The target is the nitrate reductase molybdenum cofactor assembly chaperone from Bacilli.

Target sequence: MIDFEQLARQKVGFVYLARLIDYPDEALQSADFLAEFEAKYPDTPQKPDLLAFLKQQRVKPLTALQQEYASLFDLNKRFTLYLSYYRYEDSRERGSLLAKLKMLFEMFGVSLASNELSDYLPLLLEFLAFSEWENDDRRQDLELVFQVIEDGTYHILQNIREYENEPYLNLIRLIRNEVQNCLVKKEEI

Starting nanobody, the first reference, numbered straight along the chain: DVQLVESGGGLVNPGGSLRLSCAASGRTFSKLSMGWFRQAPGKEREFVVAIFGNGITNDAVSLEGRFTISRDNAKNTVYLQINSLRPEDTAVYYCASARKPSLLLPRKPSGYDYWGQGTLVTVSS

The predicted pose of the binder on its target:
């Protein structure tokens, strides 16, 4: 069950998480981005480790960082960021899910460019940041996005094994934790 | 520093047309999502139209296709063509840009990082 008060507080954070897990560019490594992250990212338990990740990655040569990204996420189905792949592969069921996600985005005031699949993790995080749910009786439908992220990141982390020191895979763990923090905790009731 | 400067606003008759310009400086905007918003007196800033870095556009359905965005990457400039102007189109028009290429095109102002000062469009009644 979604904690919508916590989701509202984390919306700005989802913009930054999307930028961190997307293909790296020069903007990621800029002093301006670091300063903006420190000032605007919400004070969550994961923030110190997210900041450490950014500081670690921003000092690498950009081409080396891009090769690291591609070898983990683009060339290896084991860690794909197209999160419904782990459960459905290239099935008809996956096609139905991708279409349902795209319709969900439109319902909540967000449009997807036609050349990207709707289960891409950076894109799902951007949706959590930009979705217009605050006064919408249908907002429980956002649970679909949470389920896709939870399931996909679970499978990524089960495949991690000897890759514990990979910064991007640790980032996946941090993202999963930030998303879980937007769910109602049993002990708080 | 990034700057967005709108121009081309003014007084127009109902049914007329107007072309607004948004000149960008401080960085290249050719791959960034750019948008136009407007704010009528006493109302909140509302989405008009936006363009992805790849050239795909999205406009507010309520505006019935009367607003067209285009981009000239050589001039680092975005345009808003407004046709069939109505008195309710009277507003300050704002140009906005994302800091980084976005995978989604948000319709809320919070999805955009840089803003111009606005240009006033007045449609006589």
């Amino acid at each position: 069950m979604i904690d919508f008060e916590q989701l509202a507080r984390q919306k700005v954070g989802f913009v930054y998480l999307a930028r961190l897990i997307d293909y790296p560019d020069e903007a990621l490594q800029s002093a301006d981005f670091l300063a903006e992250f420190e000032a605007k990212y919400p004070d969550t338990p994961q923030k110190p480790d997210l900041l450490a990740f950014l500081k670690q990655q921003r000092v690498k040569p950009l081409t080396a960082l891009q090769q690291e990204y591609a070898s983990l996420f683009d060339l290896n189905k084991r860690f794909t960021l197209y999160l419904s792949y782990y459960r459905y592969e290239d099935s008809r069921e996956r096609g139905s899910l991708l279409a349902k996600l795209k319709m969900l985005f439109e319902m909540f005031g967000v449009s997807l460019a036609s050349n990207e699949l709707s289960d891409y993790l950076p894109l799902l995080l951007e949706f959590l940041a930009f979705s217009e749910w605050e006064n919408d009786d249908r907002r429980q439908d956002l649970e679909l996005v949470f389920q896709v992220i939870e399931d996909g990141t679970y499978h990524i982390l089960q495949n991690i094994r000897e890759y514990e020191n990979e910064p991007y895979l640790n980032l996946i763990r941090l993202i999963r934790n930030e998303v879980q923090n937007c769910l109602v905790k049993k002990e708080e009731i | 520093d990034v700057q967005l400067v709108e121009s081309g606003g003014g007084l127009v008759n109902p049914g007329g047309s107007l072309r607004l310009s948004c000149a960008a400086s401080g960085r290249t905007f050719s791959k960034l999502s750019m948008g136009w918003f407007r704010q009528a007196p006493g109302k909140e800033r509302e989405f008009v139209v936006a363009i992805f870095g790849n050239g795909i556009t999205n406009d507010a359905v309520s505006l019935e296709g009367r607003f067209t965005i285009s981009r000239d990457n050589a001039k680092n400039t975005v345009y808003l063509q407004i046709n069939s102007l109505r008195p309710e189109d009277t507003a300050v028009y704002y140009c906005a840009s994302a800091r980084k290429p976005s995978l989604l095109l948000p319709r809320k102002p919070s999805g955009y990082d840089y803003w111009g000062q606005g240009t006033l469009v007045t449609v006589s009644s």

Every structure and every effect on binding described here comes from computer modelling of the interface; none has been measured in the laboratory.

## Leu104Trp

This substitution is in the long third binding loop, CDR3. The Leu104Trp variant's predicted grip on the target is looser than before, so the starting nanobody remains the reference. Neither the old nor the new side chain is placed reliably enough for its contacts to be read. Tryptophan is much bulkier than leucine, and crowding is one possible reason, but the models cannot confirm it.

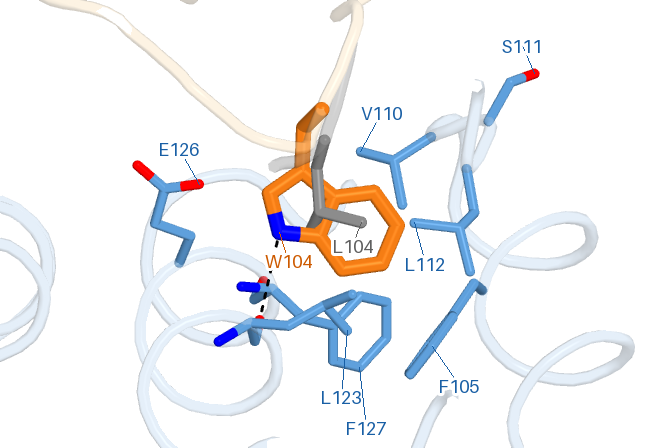
Close-up of Leu104Trp, with the old side chain in gray, the new one in orange and target residues, including Val110, Leu112, Leu123 and Phe127, in blue. Throughout, dashed lines are the polar contacts of just the one model drawn; the text goes by what most predictions agree on, which may be fewer bonds.

## Arg107Gly

Further along CDR3, a long, positively charged side chain is replaced by a single hydrogen. With Arg107Gly, the binder is now predicted to bind the target less readily, and the reference stands. The models again give no dependable contacts for either residue. The loss of the positive charge may be to blame, though glycine also makes the loop more flexible.

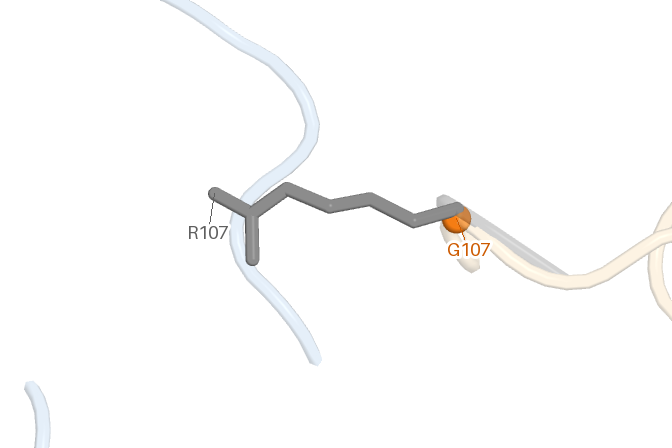
Close-up of Arg107Gly, with the old binder laid onto the new pose and no target residue close enough to be drawn.

## Gly111Ile

Position 111 lies near the end of CDR3. Given Gly111Ile, the variant is expected to equal the reference in binding the target, and the reference is kept. Isoleucine adds a branched, greasy side chain where there was none. With no trustworthy placement before or after, the contacts do not show why the addition makes so little difference.

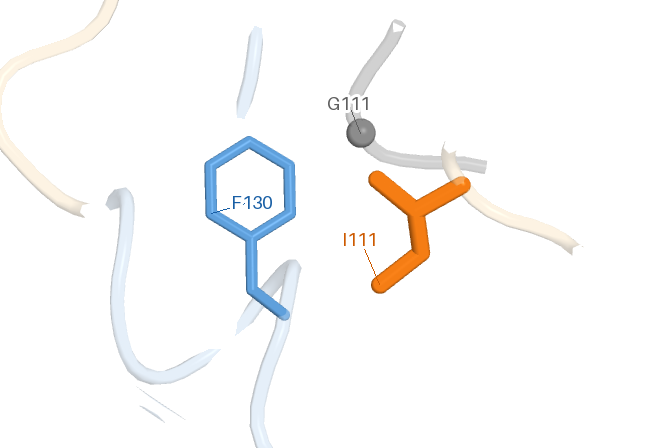
Close-up of Gly111Ile, with the target's Phe130 drawn.

## Leu103Met and Arg107Tyr

Two CDR3 substitutions are made together. The predicted grip of the Leu103Met, Arg107Tyr variant on the target is looser than before, and neither change is carried forward. Methionine keeps position 103 hydrophobic, while tyrosine trades arginine's charge for an aromatic ring. Neither position has readable contacts, and the pair alone cannot show which substitution does the harm.

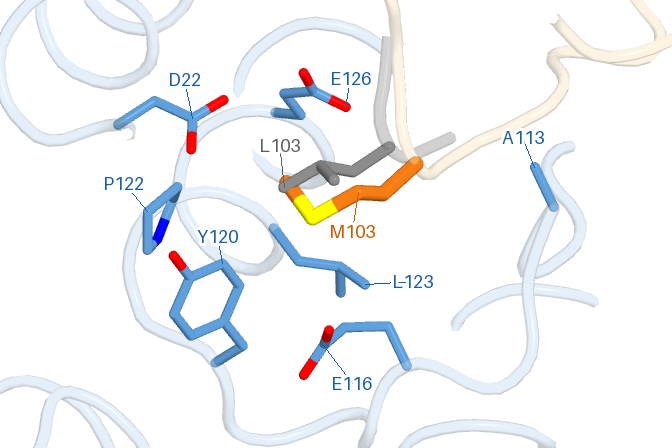
Close-up of Leu103Met from the double variant, with target residues including Tyr120, Pro122, Leu123 and Glu126.

## Leu104Tyr

Position 104 now receives a ring with a hydroxyl group. With Leu104Tyr, the binder is predicted to bind the target less readily, and the reference is unchanged. Tyrosine, like tryptophan at this position, is larger and more polar than leucine, so either property could be at fault. The uncertain models do not separate them.

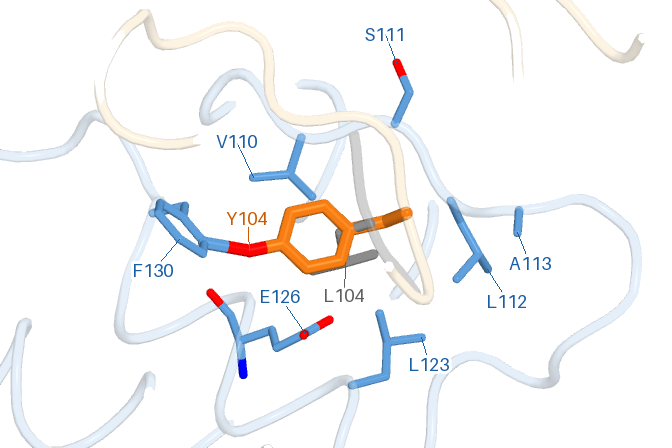
Close-up of Leu104Tyr, with target residues including Val110, Leu112, Leu123 and Glu126.

## Leu103Met alone

Here the methionine is tested without the tyrosine at 107. Given Leu103Met, the variant is expected to equal the reference in binding the target, which stays as it is. Leucine and methionine are both hydrophobic and similar in size, which probably explains the tolerance, although no contact is firm enough to prove it. The result also shifts suspicion for the earlier double variant toward Arg107Tyr, or toward the combination.

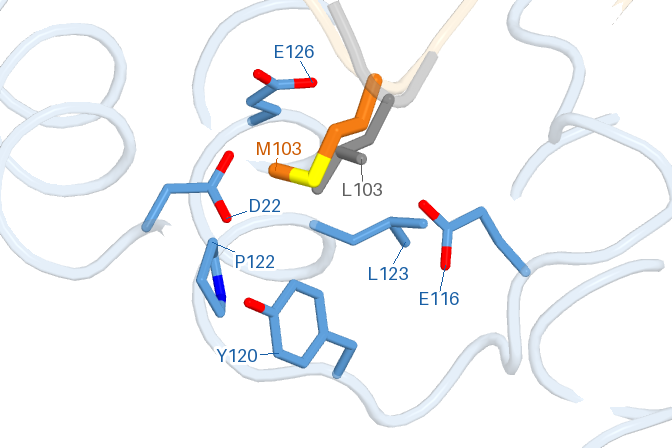
Close-up of Leu103Met as a single substitution, with target residues including Tyr120, Pro122, Leu123 and Glu126.

## Gly111Asp

The glycine near the end of CDR3 now gains a negative charge. The Gly111Asp variant's predicted grip on the target is looser than before, and the reference keeps its glycine. Isoleucine at this position makes little predicted difference, so the charge seems a likelier cause than the mere presence of a side chain. That is an inference only, because neither model offers contacts to check it against.

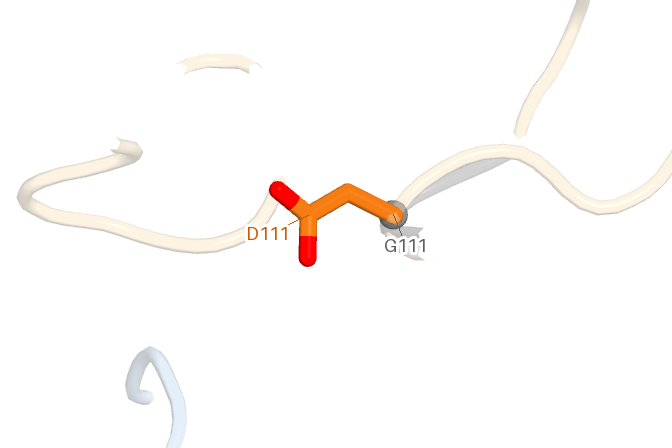
Close-up of Gly111Asp, with the old binder laid onto the new pose and no target residue close enough to be drawn.

## Phe52Ile and Leu104Tyr

This variant joins a CDR2 substitution, Phe52Ile, to the CDR3 substitution Leu104Tyr. With both in place, the binder is predicted to bind the target less readily, and neither is adopted. Leu104Tyr alone has the same direction of effect, so isoleucine at 52 does not visibly rescue it. What Phe52Ile would do by itself remains unknown, and the contacts are too uncertain to help.

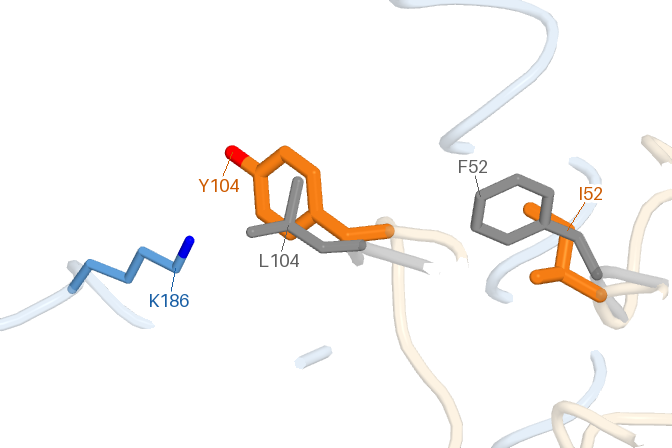
Close-up of Leu104Tyr with Phe52Ile, the old binder laid onto the new pose, with the target's Lys186 drawn.

## Lys100Phe and Arg107His

Two positively charged CDR3 residues are replaced, one by an aromatic ring and the other by histidine. Given Lys100Phe and Arg107His, the variant is expected to surpass the reference by a wide margin in binding the target. It becomes the new reference, carrying both substitutions.

The interface can now be read. The binder's Phe100 rests against Tyr16, Arg19 and Phe33 on the target's helices, a partly aromatic surface that plausibly suits a phenylalanine better than a lysine. The binder's His107 sits against the target's Gly109, shares a backbone-to-backbone hydrogen bond with it, and forms another hydrogen bond to Ser111. The pair shares the credit for now.

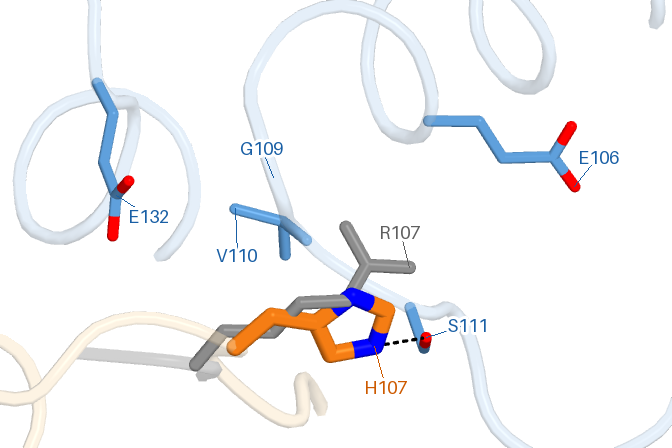
Close-up of Arg107His, with the target's Glu106, Gly109, Val110, Ser111 and Glu132.

## Arg99Tyr and Leu104Ala

Both substitutions are in CDR3. The predicted grip of the Arg99Tyr, Leu104Ala variant on the target is far looser than before, and the reference is retained.

In the reference, the binder's Arg99 lies against the target's Glu36, with the like-charged Lys40 close by. Leu104 nestles among the target's Val110, Leu112, Leu123, Glu126 and Phe127, while its backbone hydrogen-bonds to Glu126. In the variant, neither contact set can be relied on. Alanine may be too small to fill leucine's place, but the loss cannot be divided between the two substitutions.

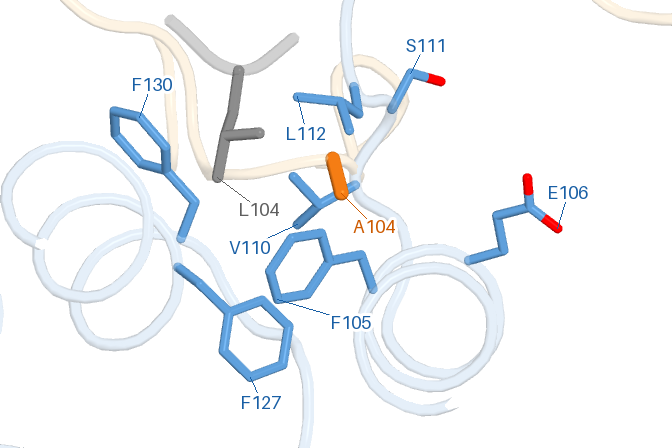
Close-up of Leu104Ala, with the variant laid onto the earlier design's pose and target residues including Val110, Leu112 and Phe127.

## Leu105Phe

Next along CDR3, leucine becomes the larger phenylalanine. With Leu105Phe, the binder is predicted to bind the target much less readily, and the reference stays. The binder's Leu105 contributes a backbone-to-backbone hydrogen bond with the target's Ser111, and this can no longer be placed dependably in the variant. Since the backbone makes that bond, the bulkier side chain may act indirectly, by disturbing how the loop sits.

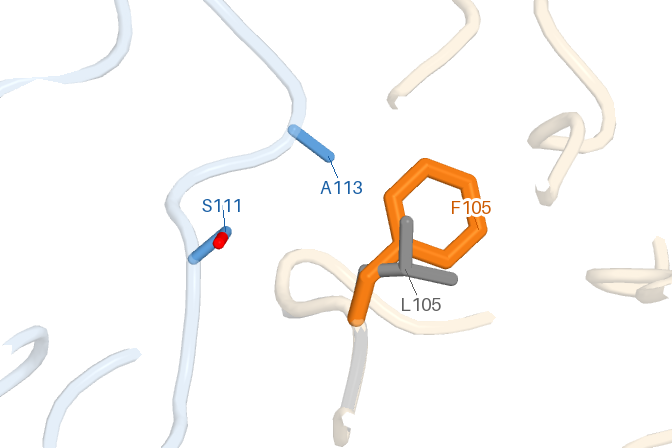
Close-up of Leu105Phe, with the target's Ser111 and Ala113.

## Ser110Gly

This substitution removes a small polar side chain late in CDR3. Given Ser110Gly, the variant is expected to equal the reference in binding the target, and serine is kept. In the reference, Ser110 has no lasting contact with the target, and neither does glycine in the variant. With no contact there to lose, the small effect is unsurprising.

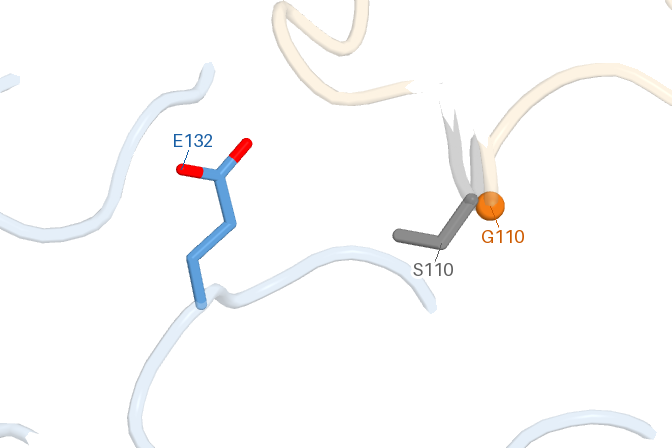
Close-up of Ser110Gly, with the target's Glu132.

## Leu104Tyr on the current reference

The earlier tyrosine substitution is repeated, now beside Phe100 and His107. The Leu104Tyr variant's predicted grip on the target is far looser than before, and the reference holds. Leucine's contacts with the target's Val110, Leu112, Leu123, Glu126 and Phe127, and its backbone hydrogen bond to Glu126, are replaced by an unreliable placement. Tyrosine's greater size or its polar hydroxyl could be responsible.

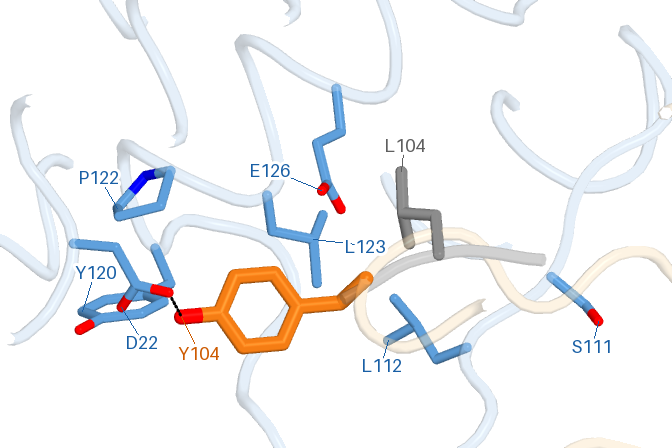
Close-up of Leu104Tyr on the current reference, with target residues including Leu112, Tyr120, Leu123 and Glu126.

## Leu104Phe

Phenylalanine resembles tyrosine without the hydroxyl. With Leu104Phe, the binder is predicted to bind the target much less readily, so Leu104 stays in the reference. Again, leucine's hydrophobic contacts and its backbone hydrogen bond to the target's Glu126 give way to an uncertain placement. Because this ring is not polar, size or shape looks like the more probable difficulty, and the hydroxyl cannot be the whole story.

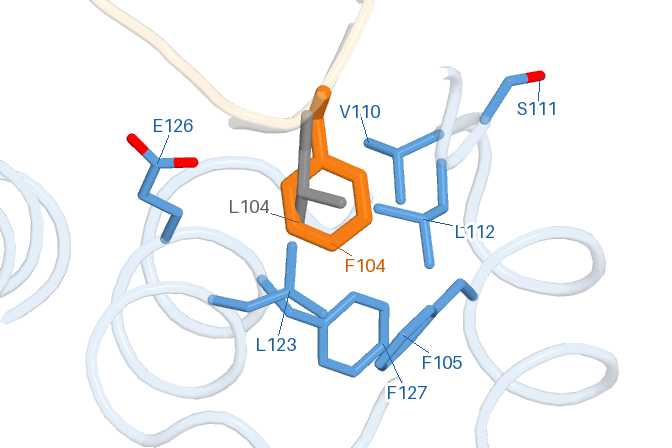
Close-up of Leu104Phe, with target residues including Val110, Leu112, Leu123 and Phe127.

## His107Arg

This substitution returns position 107 to its starting residue while keeping Phe100. Given His107Arg, the variant is expected to surpass the reference in binding the target, and it becomes the new reference.

The binder's Arg107 retains histidine's contacts with the target's Gly109 and Ser111 and adds a salt bridge with Glu106. That pairing of opposite charges is a likely source of the gain. Elsewhere, the binder's Ile56 now touches the target's Ala113. The reference now differs from the starting nanobody only by Lys100Phe, so the earlier large gain does not depend on histidine.

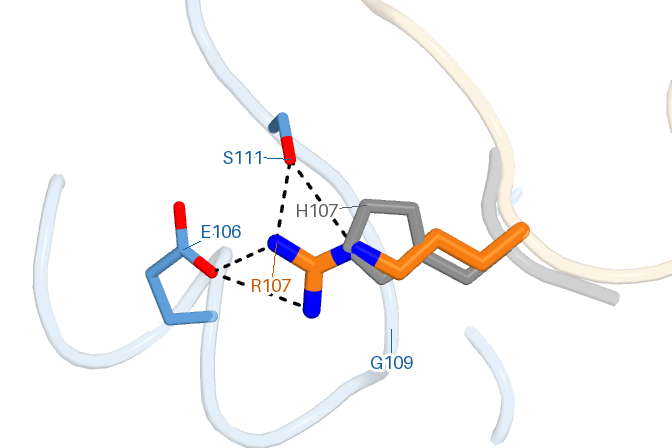
Close-up of His107Arg, with the target's Glu106, Gly109 and Ser111.

## Phe52Leu

In CDR2, an aromatic ring gives way to a smaller hydrophobic side chain. The Phe52Leu variant's predicted grip on the target is tighter than before, and the substitution is carried forward.

The binder's Phe52 rests on the target's Ala113 alone, whereas Leu52 reaches both Ala113 and Ser114. Two neighbors also gain contacts: Ile56 with Ser114, and Leu105 with Ala113. The smaller side chain may let the binder settle more closely on this target loop.

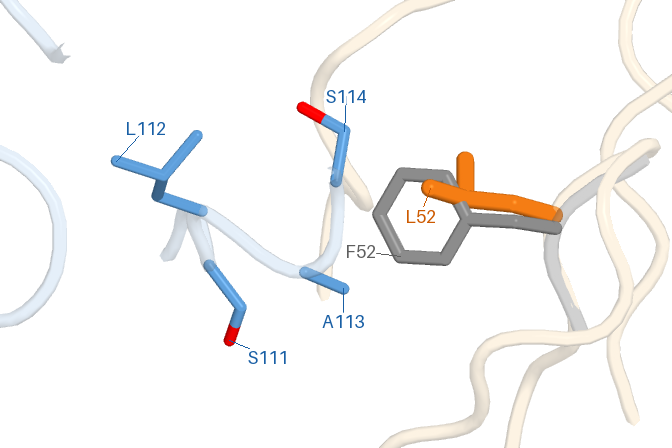
Close-up of Phe52Leu, with the target's Ser111, Leu112, Ala113 and Ser114.

## The best design

The best design overall is the starting nanobody with Lys100Phe and Phe52Leu. It is predicted to bind far better than the start.

Final sequence: DVQLVESGGGLVNPGGSLRLSCAASGRTFSKLSMGWFRQAPGKEREFVVAILGNGITNDAVSLEGRFTISRDNAKNTVYLQINSLRPEDTAVYYCASARFPSLLLPRKPSGYDYWGQGTLVTVSS

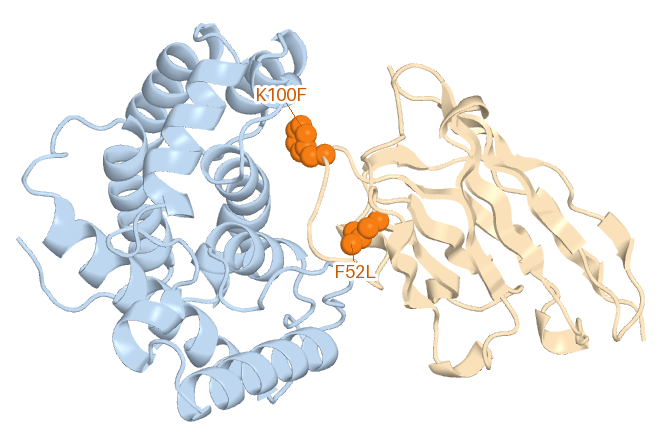
The whole final complex, with the target in pale blue, the binder in pale orange and the side chains that differ from the start as orange spheres.

## What this target wants from a binder

The predictions favor a CDR3 that carries most of the interface, with CDR2 supporting it. At position 100 they favor an aromatic side chain, phenylalanine, against the target's Val15, Tyr16, Arg19 and Phe33. At 104 they favor leucine, among Phe105, Val110, Leu112, Leu123 and Phe127. Tryptophan, tyrosine and phenylalanine all do worse there; alanine does too, though only alongside Arg99Tyr.

Position 107 favors arginine, which can pair with the target's Glu106. Histidine is weaker in the models, glycine is unfavorable, and tyrosine is probably so, having been tried only with Leu103Met. Position 105 favors leucine over phenylalanine. In CDR2, a compact hydrophobic residue suits position 52, where leucine improves on phenylalanine; isoleucine has no clear verdict.

Charge matters elsewhere too: the final model pairs the binder's Lys31 with the target's Glu26, and Arg99 with Glu36. Neither pairing is tested by a substitution of its own. Some positions are forgiving, with methionine at 103, glycine at 110 and isoleucine at 111 all predicted to change little. A negative charge at 111 is best avoided, although that advice rests on models without readable contacts.